# Tuning a Small Protein Binder, One Step at a Time

The target is a cupin protein from Alphaproteobacteria; the sequence shown may be one domain of it.

Target sequence: MKSAKTNLDFHAIDTVGGFEPRPGGVDGITQKIFGDDMDPAARRGSRTRLLRMDPGCETPEAHAHDYFEELYILEGDLIIIDGPDDERRFEAPSYARRAPGAMHGPVRTETGCLMLEFARYDDADTGGT

Starting binder sequence: MTPEEREALIERLEPYLEEYSPNGNIKAEIEAEIEILADPDISDEEFIEVINEAMRRVQDQYI

Folding the sequences together gives this model.
Amino acid sequence: MKSAKTNLDFHAIDTVGGFEPRPGGVDGITQKIFGDDMDPAARRGSRTRLLRMDPGCETPEAHAHDYFEELYILEGDLIIIDGPDDERRFEAPSYARRAPGAMHGPVRTETGCLMLEFARYDDADTGGT
Amino acid sequence: MTPEEREALIERLEPYLEEYSPNGNIKAEIEAEIEILADPDISDEEFIEVINEAMRRVQDQYI
């Protein structure tokens, strides 16, 4: 069951424990979901979660998805691998926004990376608001 | 749901068959799911459950 999108007041978050594997995901990248009602078939819904990359973790290739995504680096570093010998390093705090269909990655981290992710389908009709 | 609408959704999984998976079996899993999705006797509800689980998995393989 997807998590409900009901009111939730301020509360403390554990940023160390309680992370879980992501189905089908790269080893060393785990998540903690705050809310997720994404419906890819209908192109509706949104997700808010923490993502944690273990130190030394890297992804093997660039990737795209059809939802809008924002990422905030809260702790550590993320290295964008633009090619052999072409890397860009970002440390907390940093921000990225990925439009639907945008190719991104590969990425790696040296020290580990904690990110806040907002993912969403912007609208299910022709217009956005 | 029409057969054409079902096929369009199945086609959204096909680009991910080309992706490398260091954890092994994502291609085999997608192929097995496509086989389930192609069965004309599954309900629309089951079709949507299977396709959405597959899409979440393949779209979230990397970050």

The structures here are computed models, and each change in binding is judged by how confident a structure prediction model is in the interface, not by a lab measurement.

## Step 1: Leu9Ile and Asn52Gln

Under Leu9Ile and Asn52Gln, the interface with the target is predicted to become much weaker, so the starting design remains the running best. In that design, Leu9 on the binder's first helix rests against the target's Ala41. Asn52, on the third helix, hydrogen-bonds to the target's Asp39 and to the backbone of Ala41, and also touches Pro40. The model finds no reliable placement for the new pair, so their contacts can't be read. Gln keeps Asn's amide but is longer, which may suit this close-fitting spot less well. The two changes can't be separated.

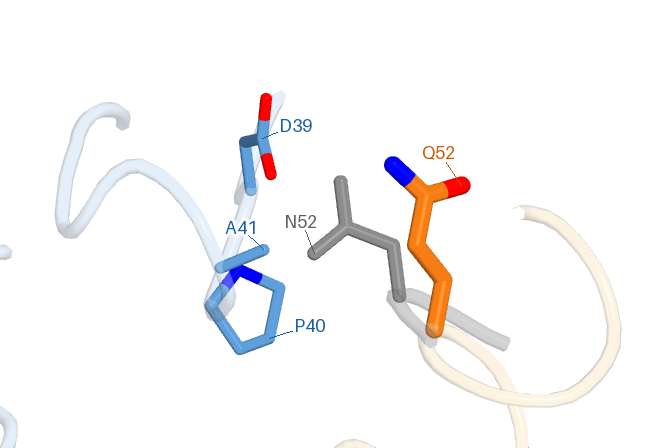
Asn52Gln near target residues Asp39, Pro40 and Ala41, with the old side chain in gray, the new one in orange and the target in blue. The close-ups each come from a single predicted structure, whose polar contacts are dashed; the text follows the consensus of the predictions, so the two can differ.

## Step 2: Ile51Phe and Arg57Leu

As a result of Ile51Phe and Arg57Leu, predicted affinity increases, and this variant becomes the running best. Both positions are on the third helix. Ile51 makes only marginal contact with the target's Ala41, while Phe51 lies against both Pro40 and Ala41. Arg57 covers the target's Pro23 and Gly24; Leu57 keeps only Pro23. The larger aromatic surface at 51 probably helps, but the pair is scored together, so neither change can claim the gain.

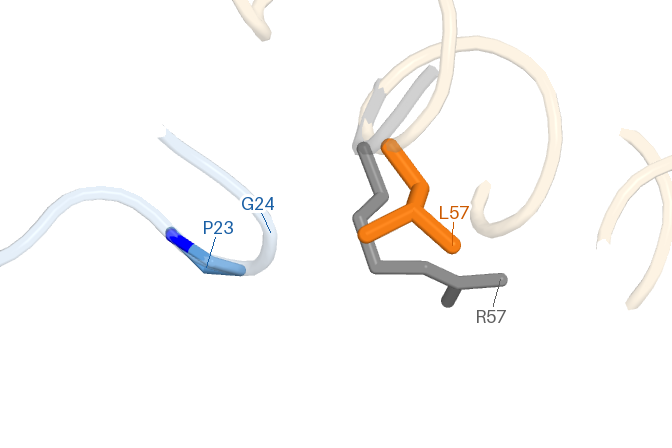
Arg57Leu beside target residues Pro23 and Gly24.

## Step 3: Leu9Met and Asn52Val

The pair Leu9Met and Asn52Val is predicted to be a large loss for binding, and the running best stays as it is. Met9 still rests on the target's Ala41, much as Leu9 does. Val52 still touches Pro40 but drops the hydrogen bonds to Asp39 and to the backbone of Ala41. Val has no polar group in its side chain to replace them, a likely part of the problem. Nearby, the binder's Asp60 also loses its salt bridges with the target's Arg22 and Arg49.

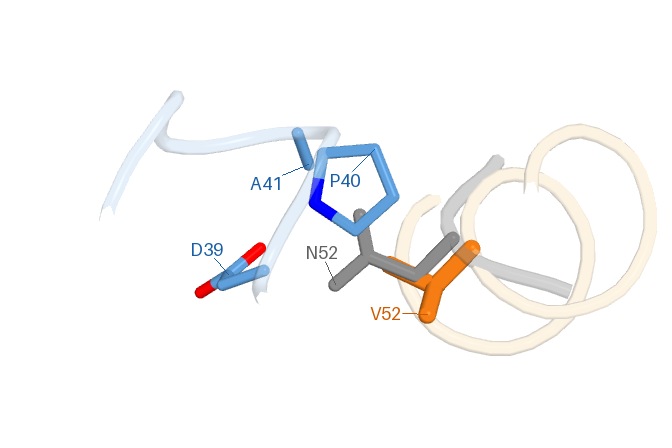
Asn52Val near target residues Asp39, Pro40 and Ala41.

## Step 4: Arg12Lys and Asp60Pro

The grip of the Arg12Lys and Asp60Pro variant on the target is predicted to loosen greatly, and the running best is kept. Arg12, on the first helix, forms a salt bridge with the target's Asp66, hydrogen-bonds to the backbone of Pro40 and lies along Arg43 despite their like charges. Asp60, near the end of the third helix, pairs with the target's Arg22 and Arg49, and its backbone also bonds to Arg22. The new variant has no dependable modelled pose. Pro removes the acidic group and also lacks the backbone N-H of other residues, so it is a plausible culprit, though Arg12Lys may contribute.

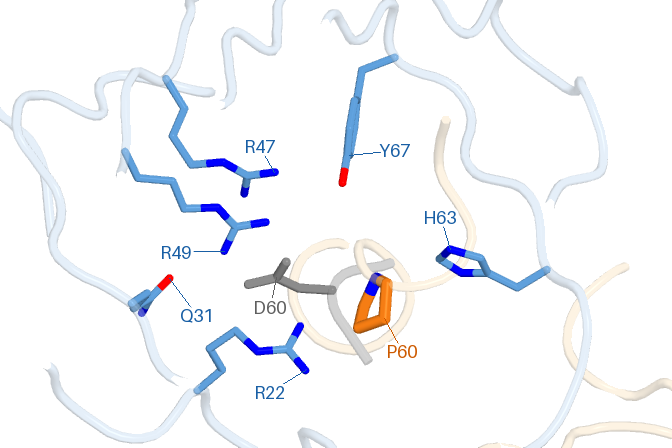
Asp60Pro, laid onto the earlier design's pose, near target residues Arg22, Arg47, Arg49 and Tyr67.

## Step 5: Arg12Met and Asn52Gly

Under Arg12Met and Asn52Gly, the interface with the target is predicted to become much weaker; the running best doesn't change. Met12 has no charge to offer the target's Asp66, and Gly52 has no side chain to reach Asp39, Pro40 or Ala41. Losing these polar contacts together is a likely reason for the drop, but the model gives no trustworthy pose, and the pairing hides each change's share.

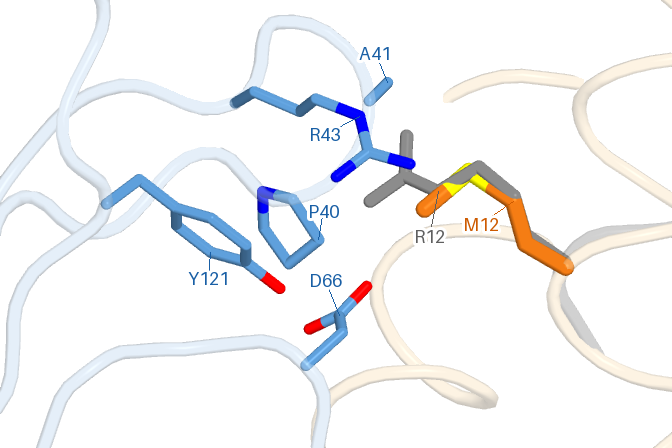
Arg12Met, laid onto the earlier design's pose, near target residues Pro40, Ala41, Arg43 and Asp66.

## Step 6: Asn52Leu and Tyr62Phe

As a result of Asn52Leu and Tyr62Phe, predicted affinity decreases sharply, leaving the running best in place. Tyr62 sits in the loop after the third helix, where it touches the target's Val26, Thr59, Pro60, Glu61 and His63 and hydrogen-bonds to Glu61. Phe keeps the ring but lacks the hydroxyl, while Leu52 can't make Asn52's hydrogen bonds. Both changes swap polar groups for greasy ones, which may explain the result, but no pose is reliable enough to check.

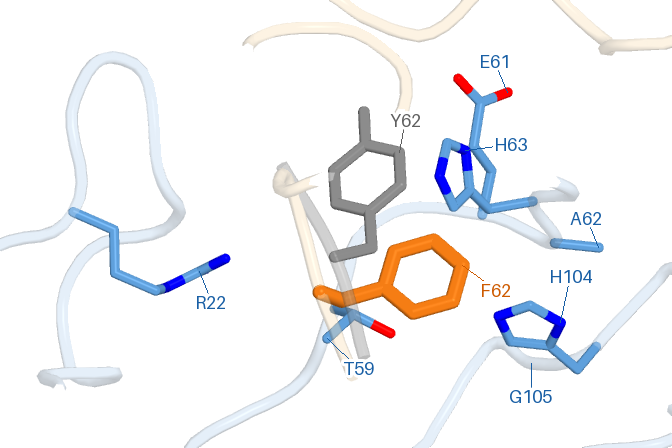
Tyr62Phe near target residues Thr59, Glu61 and His63.

## Step 7: Ile30Val and Phe51Ile

The pair Ile30Val and Phe51Ile is predicted to be binding-neutral, and the running best carries on unchanged. Position 30, on the second helix, has no steady contact with the target before or after. Ile51 gives up the contact with the target's Pro40 and keeps only a faint one with Ala41. Elsewhere, Arg12 gains a hydrogen bond to the backbone of Ala41, which may offset the lost surface. Phe at 51 therefore looks useful at most, not essential.

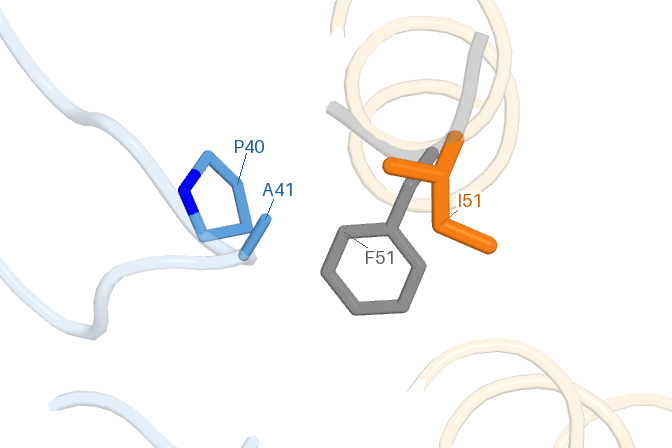
Phe51Ile beside target residues Pro40 and Ala41.

## Step 8: Asn52Glu and Gln61Ile

The grip of the Asn52Glu and Gln61Ile variant on the target is predicted to loosen by a wide margin, so the running best holds its place. Glu52 forms a salt bridge with the target's Lys2 and still touches Pro40, but loses the hydrogen bonds to Asp39 and Ala41. Placing an acid where Asn met the acidic Asp39 is probably unfavorable. At the end of the third helix, Gln61's backbone bonds to the target's Arg22; Ile61 instead rests on Gly25. Asp60's salt bridges with Arg22 and Arg49 vanish too.

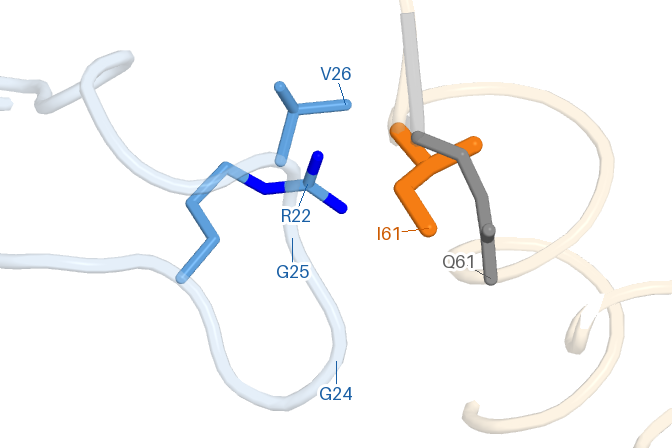
Gln61Ile near target residues Arg22, Gly24, Gly25 and Val26.

## Step 9: Met55Phe and Gln59Glu

Under Met55Phe and Gln59Glu, the interface with the target is predicted to become neither stronger nor weaker, and the running best is retained. Both residues are on the third helix. Met55 touches the target's Pro40; Phe55 touches Pro40 and Tyr67. Gln59 lies on His65 and Tyr67 and hydrogen-bonds to Asp66 and Tyr121, whereas Glu59 bonds to His63 and Tyr67. Asp60 loses its salt bridge with Arg22. New contacts seem roughly to balance lost ones.

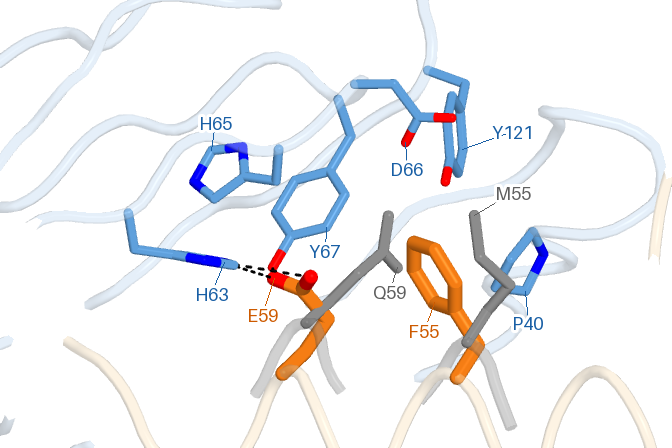
Met55Phe and Gln59Glu near target residues Pro40, His63, Asp66 and Tyr67.

## Step 10: Arg12Asn and Asn52Tyr

As a result of Arg12Asn and Asn52Tyr, predicted affinity decreases heavily, and the running best survives. Asn12 is shorter than Arg12 and uncharged, so it can't form the salt bridge with the target's Asp66. Tyr52 is far bulkier than Asn52 and may not fit in the same space beside Asp39, Pro40 and Ala41. With no reliable pose, the contacts don't show which change matters more.

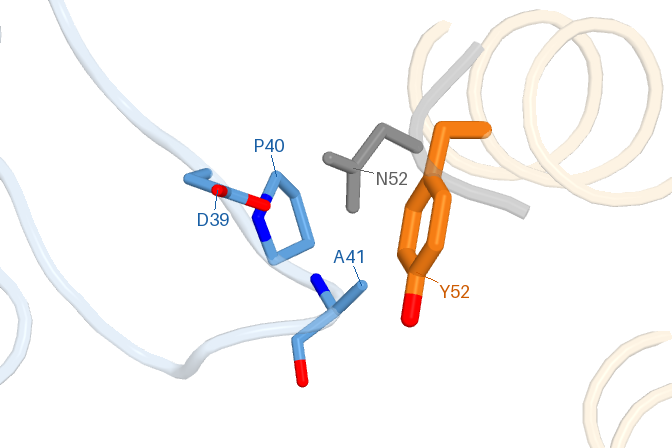
Asn52Tyr near target residues Asp39, Pro40 and Ala41.

## Step 11: Pro22Asn and Gln61Ser

The pair Pro22Asn and Gln61Ser is predicted to be binding-neutral, so the running best remains. Pro22, in the loop after the first helix, touches the target's Met103 in the running best; Asn22 hydrogen-bonds to Glu61 instead. Ser61 keeps the backbone bond to Arg22 and adds a side-chain bond to the backbone of Gly24. Against that, Leu9 loses Ala41 and Asp60 loses its salt bridge with Arg49, which may cancel the benefit.

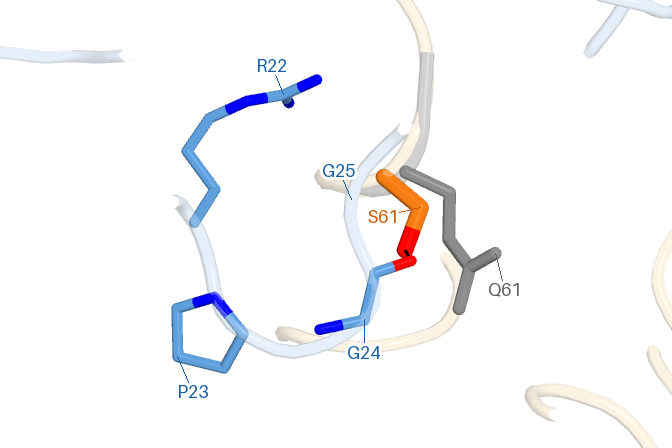
Gln61Ser near target residues Arg22, Pro23, Gly24 and Gly25.

## Step 12: Gln59Tyr and Asp60Tyr

The grip of the Gln59Tyr and Asp60Tyr variant on the target is predicted to loosen, and the running best stands. Tyr59 keeps its hydrogen bonds to the target's Asp66 and Tyr121 and touches Pro40 and Tyr67. Tyr60 lies on Pro23, Arg47 and Arg49 and bonds to Asp36, but the salt bridges of Asp60 with Arg22 and Arg49 are gone. Contacts are plentiful, so their number doesn't explain the loss; two bulky rings side by side may strain the fit.

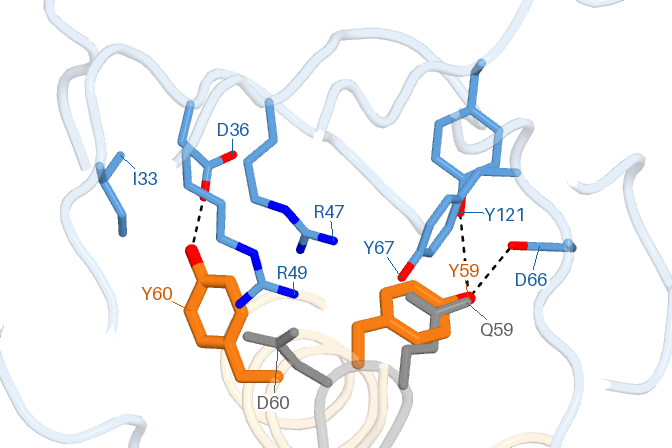
Gln59Tyr and Asp60Tyr near target residues Asp36, Arg47, Arg49, Asp66 and Tyr67.

## Step 13: Leu57Arg and Tyr62Trp

Under Leu57Arg and Tyr62Trp, the interface with the target is predicted to become neither stronger nor weaker, and the running best is still the one from step 2. Arg57 moves its contact from the target's Pro23 to Gly24. Trp62 touches the same five residues as Tyr62 but loses the hydrogen bond to Glu61. Its larger aromatic surface may make up for that. Leu57 also appears replaceable, at least in this pairing.

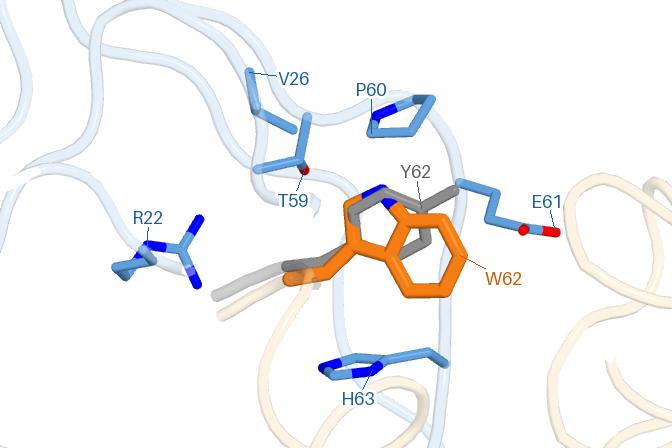
Tyr62Trp near target residues Val26, Thr59, Pro60, Glu61 and His63.

## Step 14: Asn52Glu and Leu57Tyr

As a result of Asn52Glu and Leu57Tyr, predicted affinity decreases, and the running best stays put. Glu52 again touches the target's Pro40 without the hydrogen bonds to Asp39 and Ala41, this time with no salt bridge to Lys2. Tyr57 meets Gly24 rather than Pro23. The acid near Asp39 is again a reasonable suspect, although Tyr57 can't be cleared.

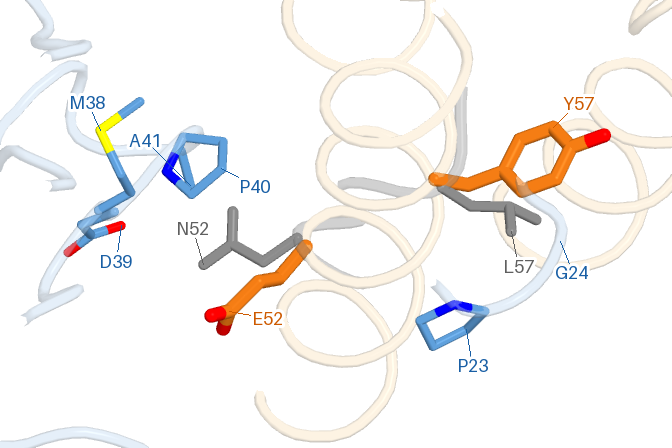
Asn52Glu and Leu57Tyr near target residues Pro23, Gly24, Asp39, Pro40 and Ala41.

## Step 15: Gln59Asp and Asp60Asn

The pair Gln59Asp and Asp60Asn is predicted to be a gain for binding and becomes the new running best. Asp59 forms salt bridges with the target's Arg47 and Arg49 while bonding to and touching Tyr67. Asn60 gives up the salt bridges with Arg22 and Arg49, but keeps its backbone bond to Arg22 and adds a side-chain bond to the backbone of Pro23. In effect, the acidic group shifts from 60 to 59, where it seems better matched to the two strand arginines. The changes are untested apart.

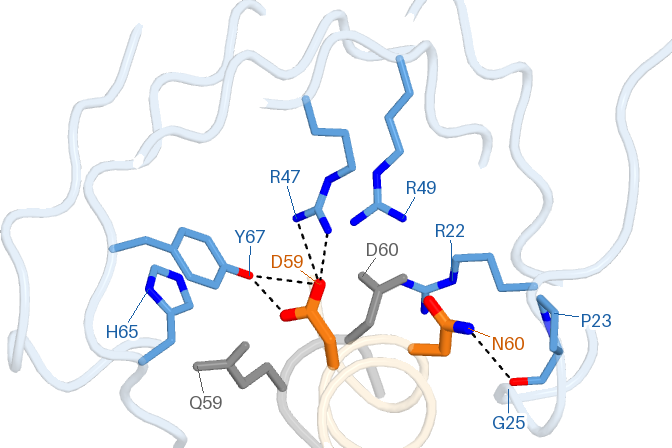
Gln59Asp and Asp60Asn near target residues Arg22, Pro23, Arg47, Arg49 and Tyr67.

## Step 16: Asn23Asp and Asp59Leu

The grip of the Asn23Asp and Asp59Leu variant on the target is predicted to loosen, so the step 15 design remains the running best. Asn23, in the loop after the first helix, touches the target's Val26; Asp23 has no steady contact. Leu59 still lies on Tyr67 but loses the salt bridges with Arg47 and Arg49. An uncharged side chain can't pair with those arginines, a likely contributor to the loss.

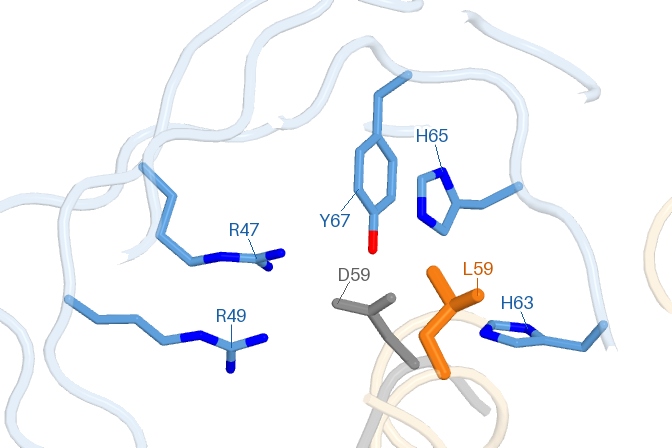
Asp59Leu near target residues Arg47, Arg49 and Tyr67.

## Step 17: Glu5Arg and Arg56Glu

Under Glu5Arg and Arg56Glu, the interface with the target is predicted to become stronger, and this variant takes over as the running best. Glu5, on the first helix, has no steady contact; Arg5 hydrogen-bonds to the backbone of the target's Ala41. Arg56, on the third helix, also lacks a steady contact, and Glu56 only grazes Lys2 and Pro23. Arg5's new bond is the clearest visible benefit, while an acid near Lys2 may help a little. Their shares remain unknown.

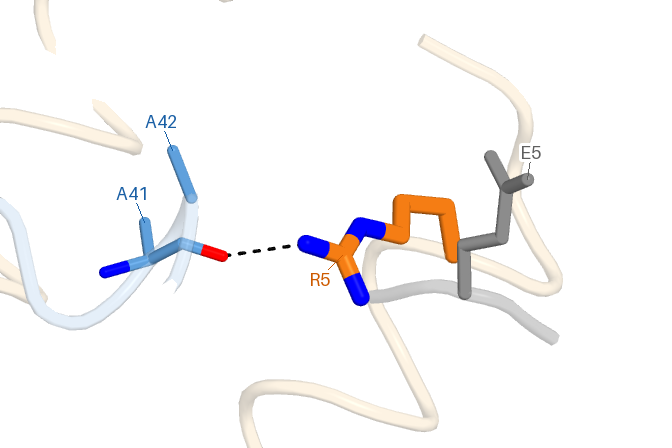
Glu5Arg near target residues Ala41 and Ala42.

## Step 18: Ser21Asn and Pro22Ser

As a result of Ser21Asn and Pro22Ser, predicted affinity holds, and the running best is unchanged. Both residues are in the loop after the first helix. Ser21 and Asn21 alike make only slight contact with the target's Glu61. Pro22 rests on Pro60, and Ser22 loses that contact. The contact is probably too minor to matter much.

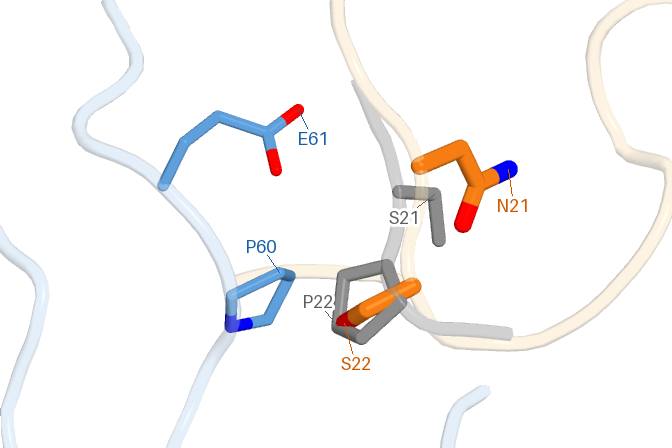
Ser21Asn and Pro22Ser near target residues Pro60 and Glu61.

## The overall best design

The best design is the one from step 17. It carries Glu5Arg, Ile51Phe, Arg56Glu, Arg57Leu, Gln59Asp and Asp60Asn, and its predicted binding is far better than the starting design's.

Final binder sequence: MTPERREALIERLEPYLEEYSPNGNIKAEIEAEIEILADPDISDEEFIEVFNEAMELVDNQYI

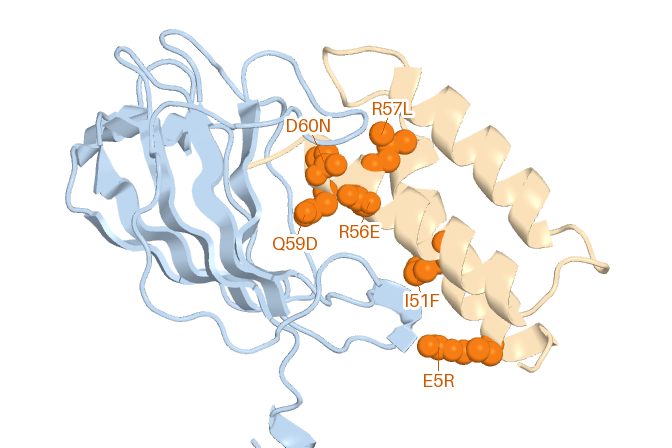
The whole final complex, with the target in pale blue, the binder in pale orange and the side chains that differ from the start as orange spheres.

## What this target wants from a binder

The predictions favor a small polar side chain at 52, able to hydrogen-bond to the target's Asp39 and the backbone of Ala41. Asn is the only residue there that avoids a predicted loss: Gln, Val, Gly, Leu, Glu and Tyr all appear in weaker variants, though always beside a second change. Arg12 also seems worth keeping for its salt bridge with Asp66. Lys, Met and Asn each accompany a large predicted loss, again never alone.

Facing the target's Arg47 and Arg49, an acid at 59 looks best, with Asn at 60. That pair brings a predicted gain, while Glu59 is neutral beside Phe55. Leu or Tyr at 59, and Pro or Tyr at 60, appear only in weaker variants.

Around the target's Pro40 and Ala41, greasy side chains at 9, 51 and 55 suit the surface. Phe51 came in with a predicted gain, yet a return to Ile costs little. At 62, an aromatic residue that covers Pro60 and His63 fits well: Trp is tolerated, and Phe is unresolved because it was tried only with Asn52Leu. Arg5 with Glu56 is favored as a pair.

Positions 22 and 57 are more forgiving, though Tyr57 appears in a weaker variant. Above all, the predictions advise against trading the polar contacts at 12, 52 and 59 for greasy bulk.